User: The target is the bacterial mRNA interferase RelE: MRYEVEFLETALKEWKALDANTREHFRKKLKERCENPRVPSAKLHGAKDRYKIKLRSAGYRLVYEVEDGRLVVLVIAIGRRDRLEVYAKAARR

The starting nanobody, numbered sequentially along its chain, is: QLQLVESGGGLVQAGGSMRLSCAASRNVFSFDVGWHRQAPGKQRELVAKILLESISYADSVKGRFTISRDNTKNTVYLQMNSLKVEDTAVYYCAAEGILSDKIYWGQGTQVTVSS

Backbone model:
């Protein structure tokens, strides 16, 4: 069953601040994750049903949460690779 | 799936005011939500849209219509003031996801402005 993407308000602001090329790369990755959102290698330790997407060339990270009750991939945080900052932001959200 | 239900339409005299509501079945904060209208024999046109703090209006309604939303009620509003006969149309609520791969539409509500 296909999931749909939603954003927290703070994550949506971060999304809108991305350049177009980075947004398009994340869009493609998010569409893939919506078909099968639980990717074991991407799972974040210590958080229920949260996963990451990495854009290696751009140095960006995106954290999302899987919400089965609503069939939603909820984007929690987007940030640059600056050592764990995106994960710290996601944890506070 | 996202469901949208419009309400608040009806008959109003020119110069009058009316508020349309678009109730969503779930949170639409991360959607680009808009009001469209279609008069008989004409193409459907965008009237107003809202995403976060970004709001835009069609030139024909600027200064007269105001789009707003209440995230606690999952509802988007269109306040229509200084109504004109040419505002007569079926008004549709639409929500487009950030991935732009699907647009959800309501069934529409009739607004009739009489002179």
């Amino acid at each position: 069953m296909r999931y749909e993407v939603e954003f927290l308000e703070t994550a949506l602001k971060e999304w809108k601040a991305l350049d177009a090329n980075t947004r398009e790369h994340f869009r493609k990755k998010l569409k893939e994750r919506c078909e099968n959102p639980r990717v074991p290698s991407a799972k974040l330790h210590g958080a229920k049903d949260r996963y990451k997407i990495k854009l290696r060339s751009a140095g960006y990270r995106l954290v999302y949460e899987v919400e089965d009750g609503r069939l939603v991939v909820l984007v929690i945080a987007i940030g640059r690779r600056d050592r764990l900052e995106v994960y710290a932001k996601a944890a506070r959200r | 799936q996202l469901q949208l239900v419009e309400s608040g339409g009806g008959l109003v005299q020119a110069g009058g005011s009316m508020r349309l509501s678009c109730a969503a079945s779930r949170n639409v904060f991360s959607f680009d939500v808009g009001w469209h209208r279609q008069a008989p024999g004409k193409q459907r046109e965008l009237v107003a849209k809202i995403l976060l703090e970004s709001i835009s209006y069609a030139d024909s309604v600027k200064g007269r219509f105001t789009i707003s939303r209440d995230n606690t009620k999952n509802t988007v509003y269109l306040q229509m003031n200084s109504l004109k006969v040419e505002d007569t149309a079926v008004y549709y609520c639409a929500a487009e996801g950030i991935l732009s791969d699907k647009i959800y539409w309501g069934q529409g509500t009739q607004v009739t402005v009489s002179s």

Expert: All structures and binding effects here are computed, and none has been tested experimentally.

User: F29I changes Phe29 in the binder's CDR1, whose contacts are unknown because the starting design has no reliable pose. Is the mutant better, worse or tied?

Expert: Far better, by prediction. Ile29 rests against target Glu9, and its smaller, branched side chain may help the loop settle. F29I is carried forward.

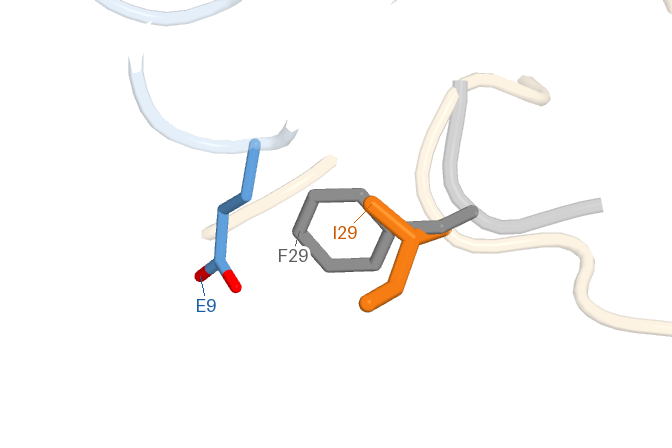
F29I, with the old side chain gray, the new one orange and target Glu9 blue. Here and below, any dashes link polar atoms that lie close in one sampled model; the discussion ignores those that don't recur across predictions.

User: CDR2's Leu52 touches target Glu9, Leu12 and Lys13. Does L52G affect binding?

Expert: It seems to: predicted binding weakens sharply, and no dependable pose remains. Glycine probably leaves this stretch of target helix uncovered and loosens the loop.

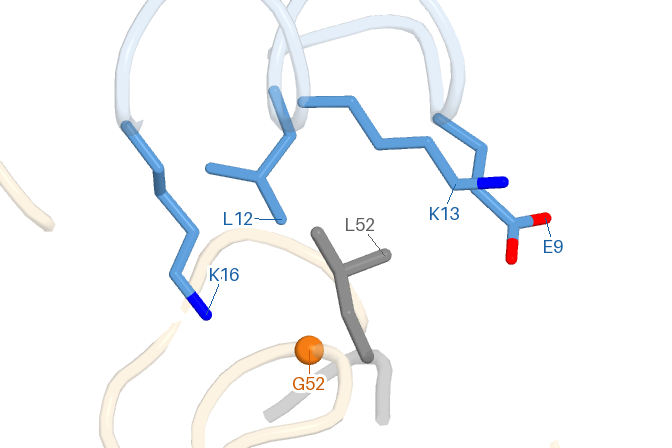
L52G beside target Glu9, Leu12, Lys13 and Lys16.

User: CDR3's Leu99 sits among target Val5, Trp15, Arg27 and Leu30, with a backbone hydrogen bond to Lys31. Would L99Y improve on the best design so far?

Expert: No, it is a large predicted setback. The binder cannot be placed with confidence, suggesting that tyrosine is too bulky for this mostly nonpolar pocket.

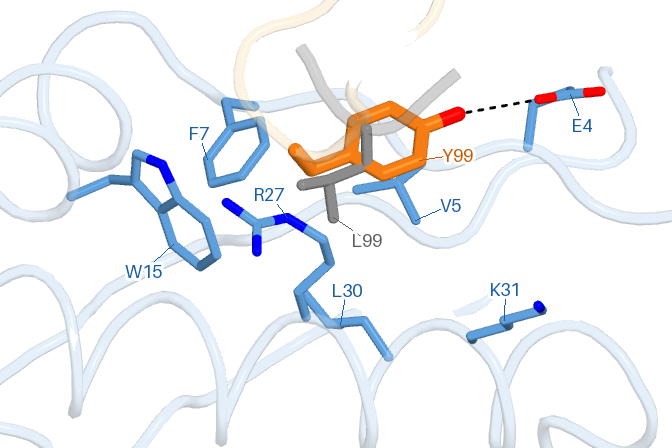
L99Y among target residues including Val5, Trp15, Arg27 and Leu30.

User: Next door, Ile98 contacts target Phe7, Leu12 and Trp15. Is I98F bad news for binding?

Expert: Yes, very bad news in the prediction, with no trustworthy pose. Phenylalanine is also hydrophobic, so size or shape is the likely problem.

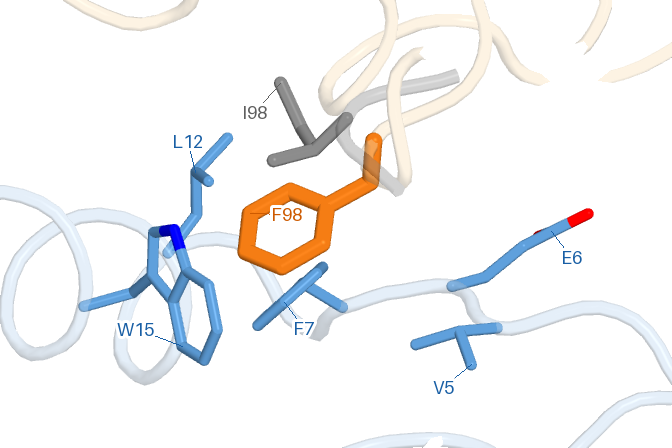
I98F laid onto the earlier design's pose, near target Phe7, Leu12 and Trp15.

User: CDR3's Lys102 only grazes target Glu4. With K102R as the sole difference, would binding stay the same?

Expert: Yes, it is expected to stay about level. Arg102 finds no lasting partner, and binder Ile98 loses contact with target Trp15. Position 102 looks peripheral, and lysine stays.

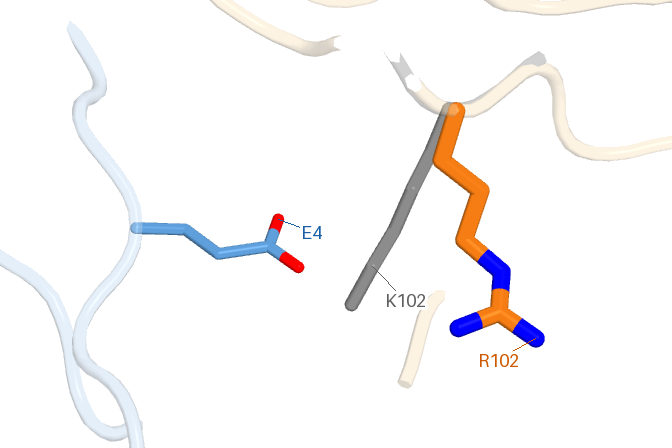
K102R near target Glu4.

User: L52F replaces the leucine lying against target Glu9, Leu12 and Lys13. Better, worse or tied?

Expert: Far worse, as modeled, and the pose becomes uncertain. With glycine also losing, this spot seems to suit a medium-sized side chain.

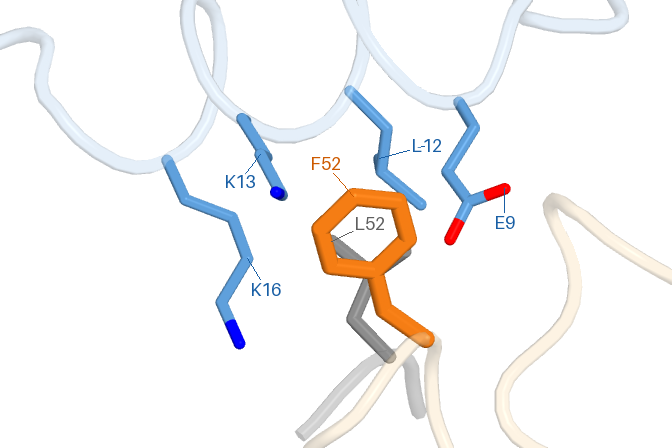
L52F beside target Glu9, Leu12, Lys13 and Lys16.

User: CDR2's Glu53 forms a salt bridge with target Lys13 but lies near the target's negative Glu9. Does E53D affect binding?

Expert: It doesn't appear to in the prediction. The shorter Asp53 has no stable contact, so losing an attraction and a repulsion may cancel out. Glu53 stays.

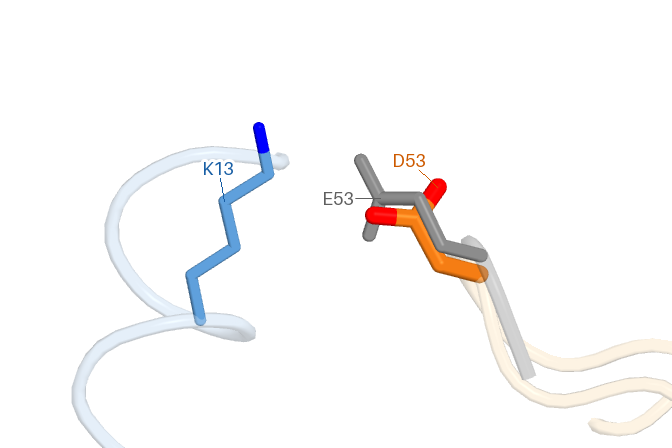
E53D near target Lys13.

User: CDR1's Phe31 just brushes target Glu6. Would switching to the F31Y mutant improve the binder?

Expert: Yes, it is a predicted improvement. Tyr31 lies against target Glu6 and hydrogen-bonds to it, presumably because the added hydroxyl gives the carboxylate a donor. F31Y joins F29I.

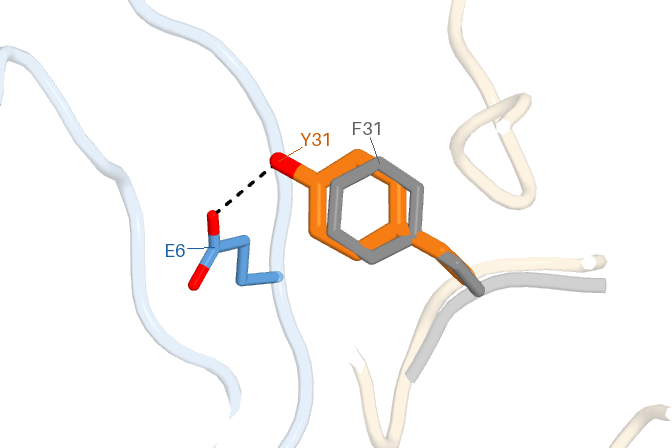
F31Y beside target Glu6.

User: L99D replaces the leucine nestled among target Val5, Trp15, Arg27 and Leu30. Is that bad news?

Expert: Yes, computed binding is far weaker, with no convincing pose. Burying a carboxylate among nonpolar groups is probably costly, even with target Arg27 nearby.

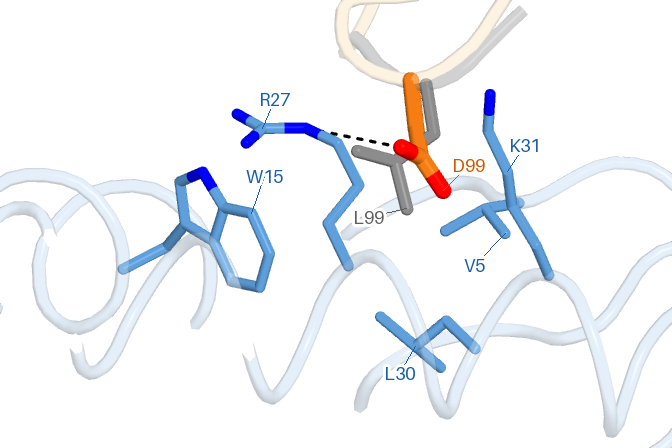
L99D among target Val5, Trp15, Arg27, Leu30 and Lys31.

User: Binder Leu52 still touches target Glu9, Leu12 and Lys13. With Tyr31 now present, would L52F leave binding unchanged?

Expert: No, predicted binding decreases, though less severely than before. Phe52 reaches the same three residues, so the contacts don't explain the loss. The ring may simply fit less comfortably.

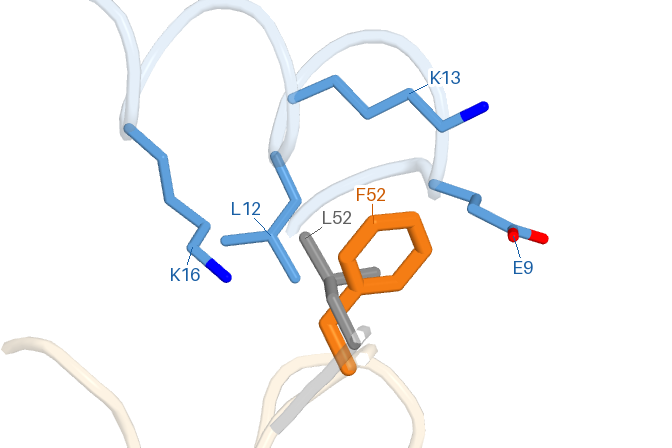
L52F with target Glu9, Leu12, Lys13 and Lys16.

User: I98W changes the isoleucine against target Phe7, Leu12 and Trp15. Is it better, worse or a tie?

Expert: Far worse, by prediction. Trp98 keeps those neighbors and adds a backbone hydrogen bond to target Arg27. Elsewhere, binder Ser30 shifts from target Phe7 to Glu6, and binder Tyr104 bonds to target Glu4. However, binder Leu99 and Ser54 lose target Trp15 and Lys16, respectively. The large ring probably disturbs the surrounding fit.

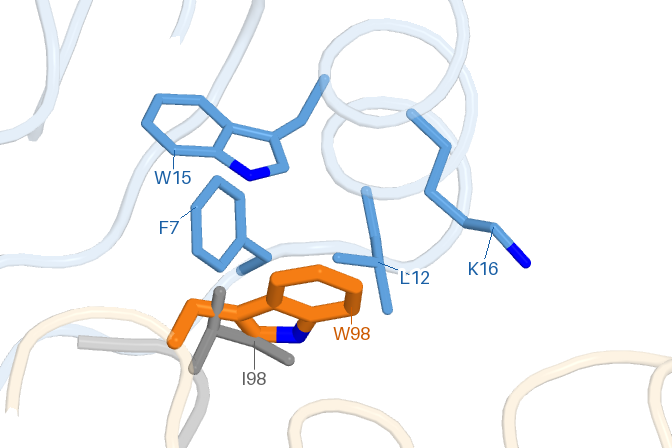
I98W beside target Phe7, Leu12, Trp15 and Lys16.

User: CDR3's Glu96 has no consistent contact with the target. Tell me whether E96R affects binding.

Expert: It seems to: predicted binding improves. Arg96 has no lasting contact either, but binder Leu99 gains target Phe7 and binder Tyr104 hydrogen-bonds to target Glu4, while binder Ser54 loses its bond to target Lys16. The benefit may be indirect, through loop shape or overall charge. E96R joins F29I+F31Y.

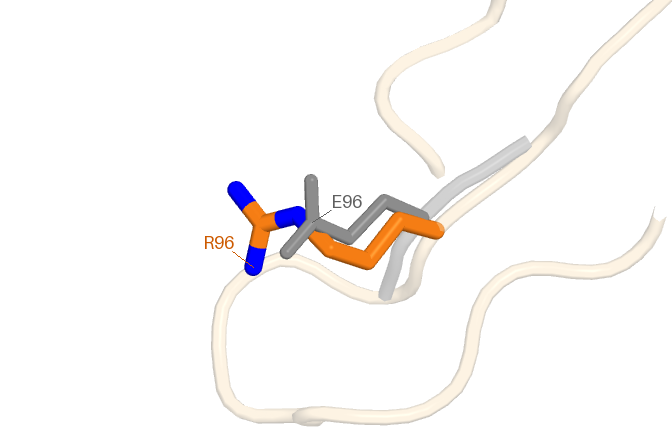
E96R, with no target residue close enough to draw.

User: Binder Ile98 now touches target Phe7 and Trp15. Would I98W improve the best design so far?

Expert: No, it is again a large predicted setback. Trp98 touches both plus target Leu12, but binder Leu99 loses target Phe7, Trp15 and the backbone bond to Lys31. Extra bulk apparently unseats the neighboring leucine.

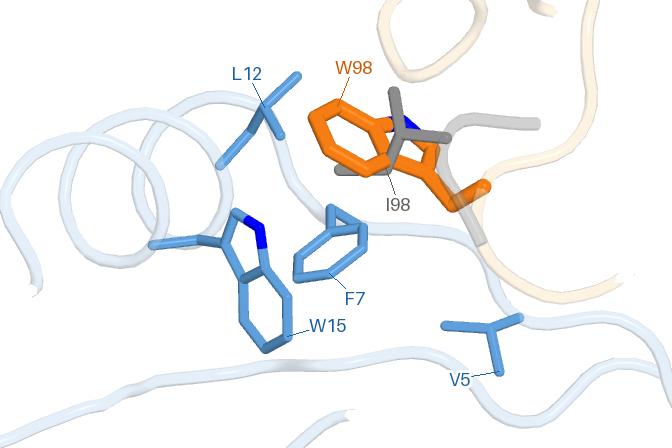
I98W near target Val5, Phe7, Leu12 and Trp15.

User: Binder Leu99 now contacts target Val5, Phe7, Trp15, Arg27 and Leu30, with a backbone bond to Lys31. Is L99F bad news?

Expert: Yes, modeled binding falls steeply. Phe99 touches all six, but the backbone bond disappears, as does binder Ser100's hydrogen bond to target Glu4. Binder Leu52 regains target Glu9. The ring likely fits only by pushing CDR3 out of position.

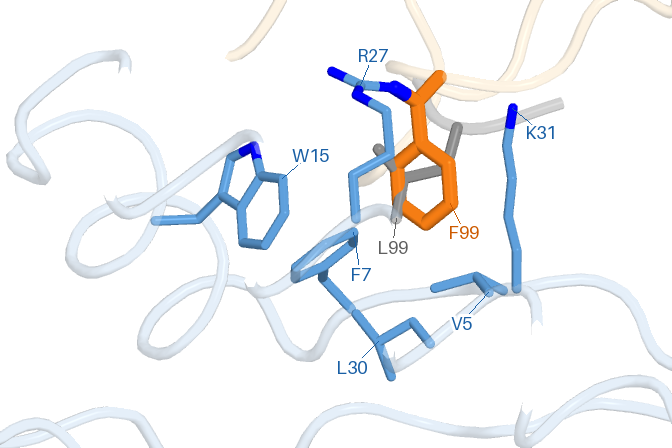
L99F among target Val5, Phe7, Trp15, Arg27, Leu30 and Lys31.

User: CDR2's Ser54 now hardly reaches target Lys16. Would binding remain the same with S54A alone?

Expert: Yes, roughly the same, as computed. Ala54 makes no persistent contact, suggesting that the hydroxyl contributes little here. Ser54 stays.

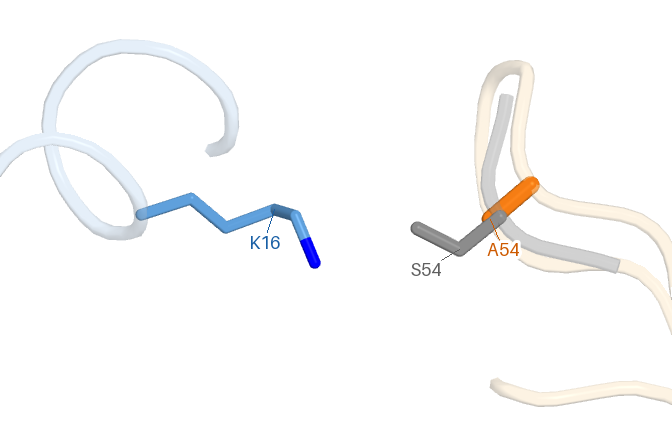
S54A near target Lys16.

User: With Arg96 present, L99Y replaces the leucine that meets target Val5, Phe7, Trp15, Arg27, Leu30 and Lys31. Better, worse or tied?

Expert: Far worse, in the prediction. Tyr99 retains only target Arg27, while binder Ser30 picks up target Glu6. The pocket seems unable to accommodate the longer, polar-tipped ring.

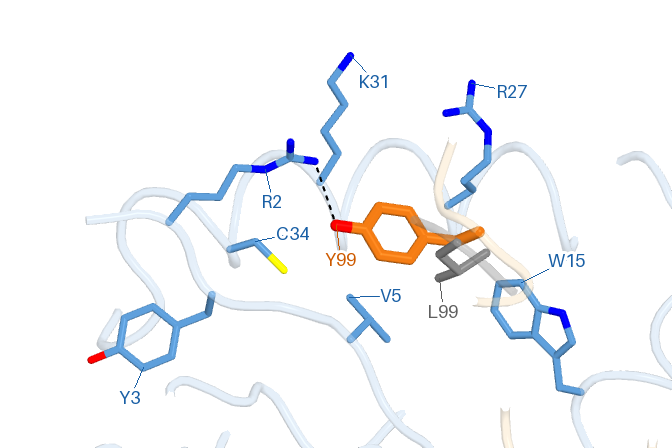
L99Y with target residues including Val5, Trp15, Arg27 and Lys31.

User: On the same design, does I98F, replacing the isoleucine against target Phe7 and Trp15, affect binding?

Expert: It seems to: predicted binding weakens greatly. Phe98 keeps both and adds target Val5, and binder Ser30 gains target Glu6. Binder Leu99 picks up target Met1 but loses Phe7, Trp15 and the bond to Lys31. As with tryptophan, the ring probably displaces its neighbor.

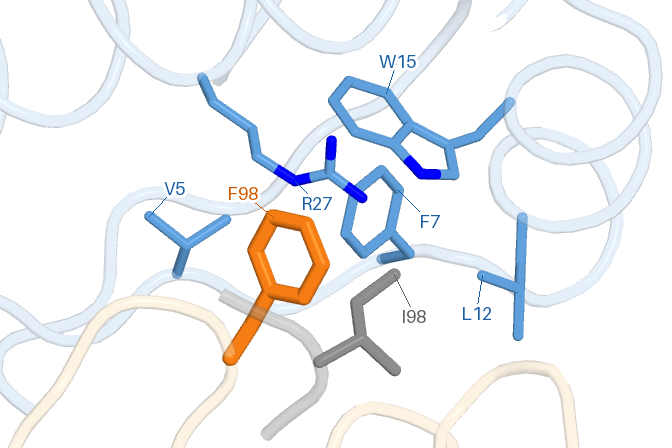
I98F among target Val5, Phe7, Leu12, Trp15 and Arg27.

User: Which design is best overall, and what does this target want?

Expert: F29I+F31Y+E96R is predicted to bind far better than the start, with moderate confidence in its interface: QLQLVESGGGLVQAGGSMRLSCAASRNVISYDVGWHRQAPGKQRELVAKILLESISYADSVKGRFTISRDNTKNTVYLQMNSLKVEDTAVYYCAARGILSDKIYWGQGTQVTVSS

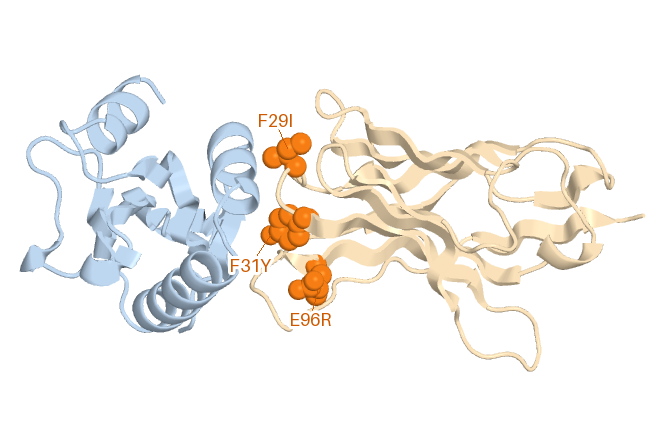
The final complex, with the target pale blue, the binder pale orange and the side chains from F29I+F31Y+E96R as orange spheres.

The predictions favor branched aliphatic side chains where the target's strand and helices meet. Binder Ile98 covers target Phe7 and Trp15, and binder Leu99 fits among those two, Val5, Arg27 and Leu30, with a backbone bond to Lys31. Binder Leu52 likewise suits target Leu12, Lys13 and Lys16, and binder Ile29 suits the spot beside target Glu9.

Around this core, they favor polar partners for the target's acidic strand. Target Glu6 takes a hydrogen bond from binder Tyr31 and a salt bridge from binder Arg26, although that arginine lies near the target's positive Arg70. Target Glu4 bonds to binder Ser100 and Tyr104, and the backbone of target Phe7 to binder Ser30. Of these binder positions, only 31 is probed by an edit. Arginine is preferred to glutamate at binder position 96, while the conservative edits at 53, 54 and 102 make little difference.

The predictions disfavor aromatic rings at binder positions 52, 98 and 99, glycine at 52 and aspartate at 99. A larger side chain can touch more of the target and still fare worse, probably by disturbing the fit of its neighbors.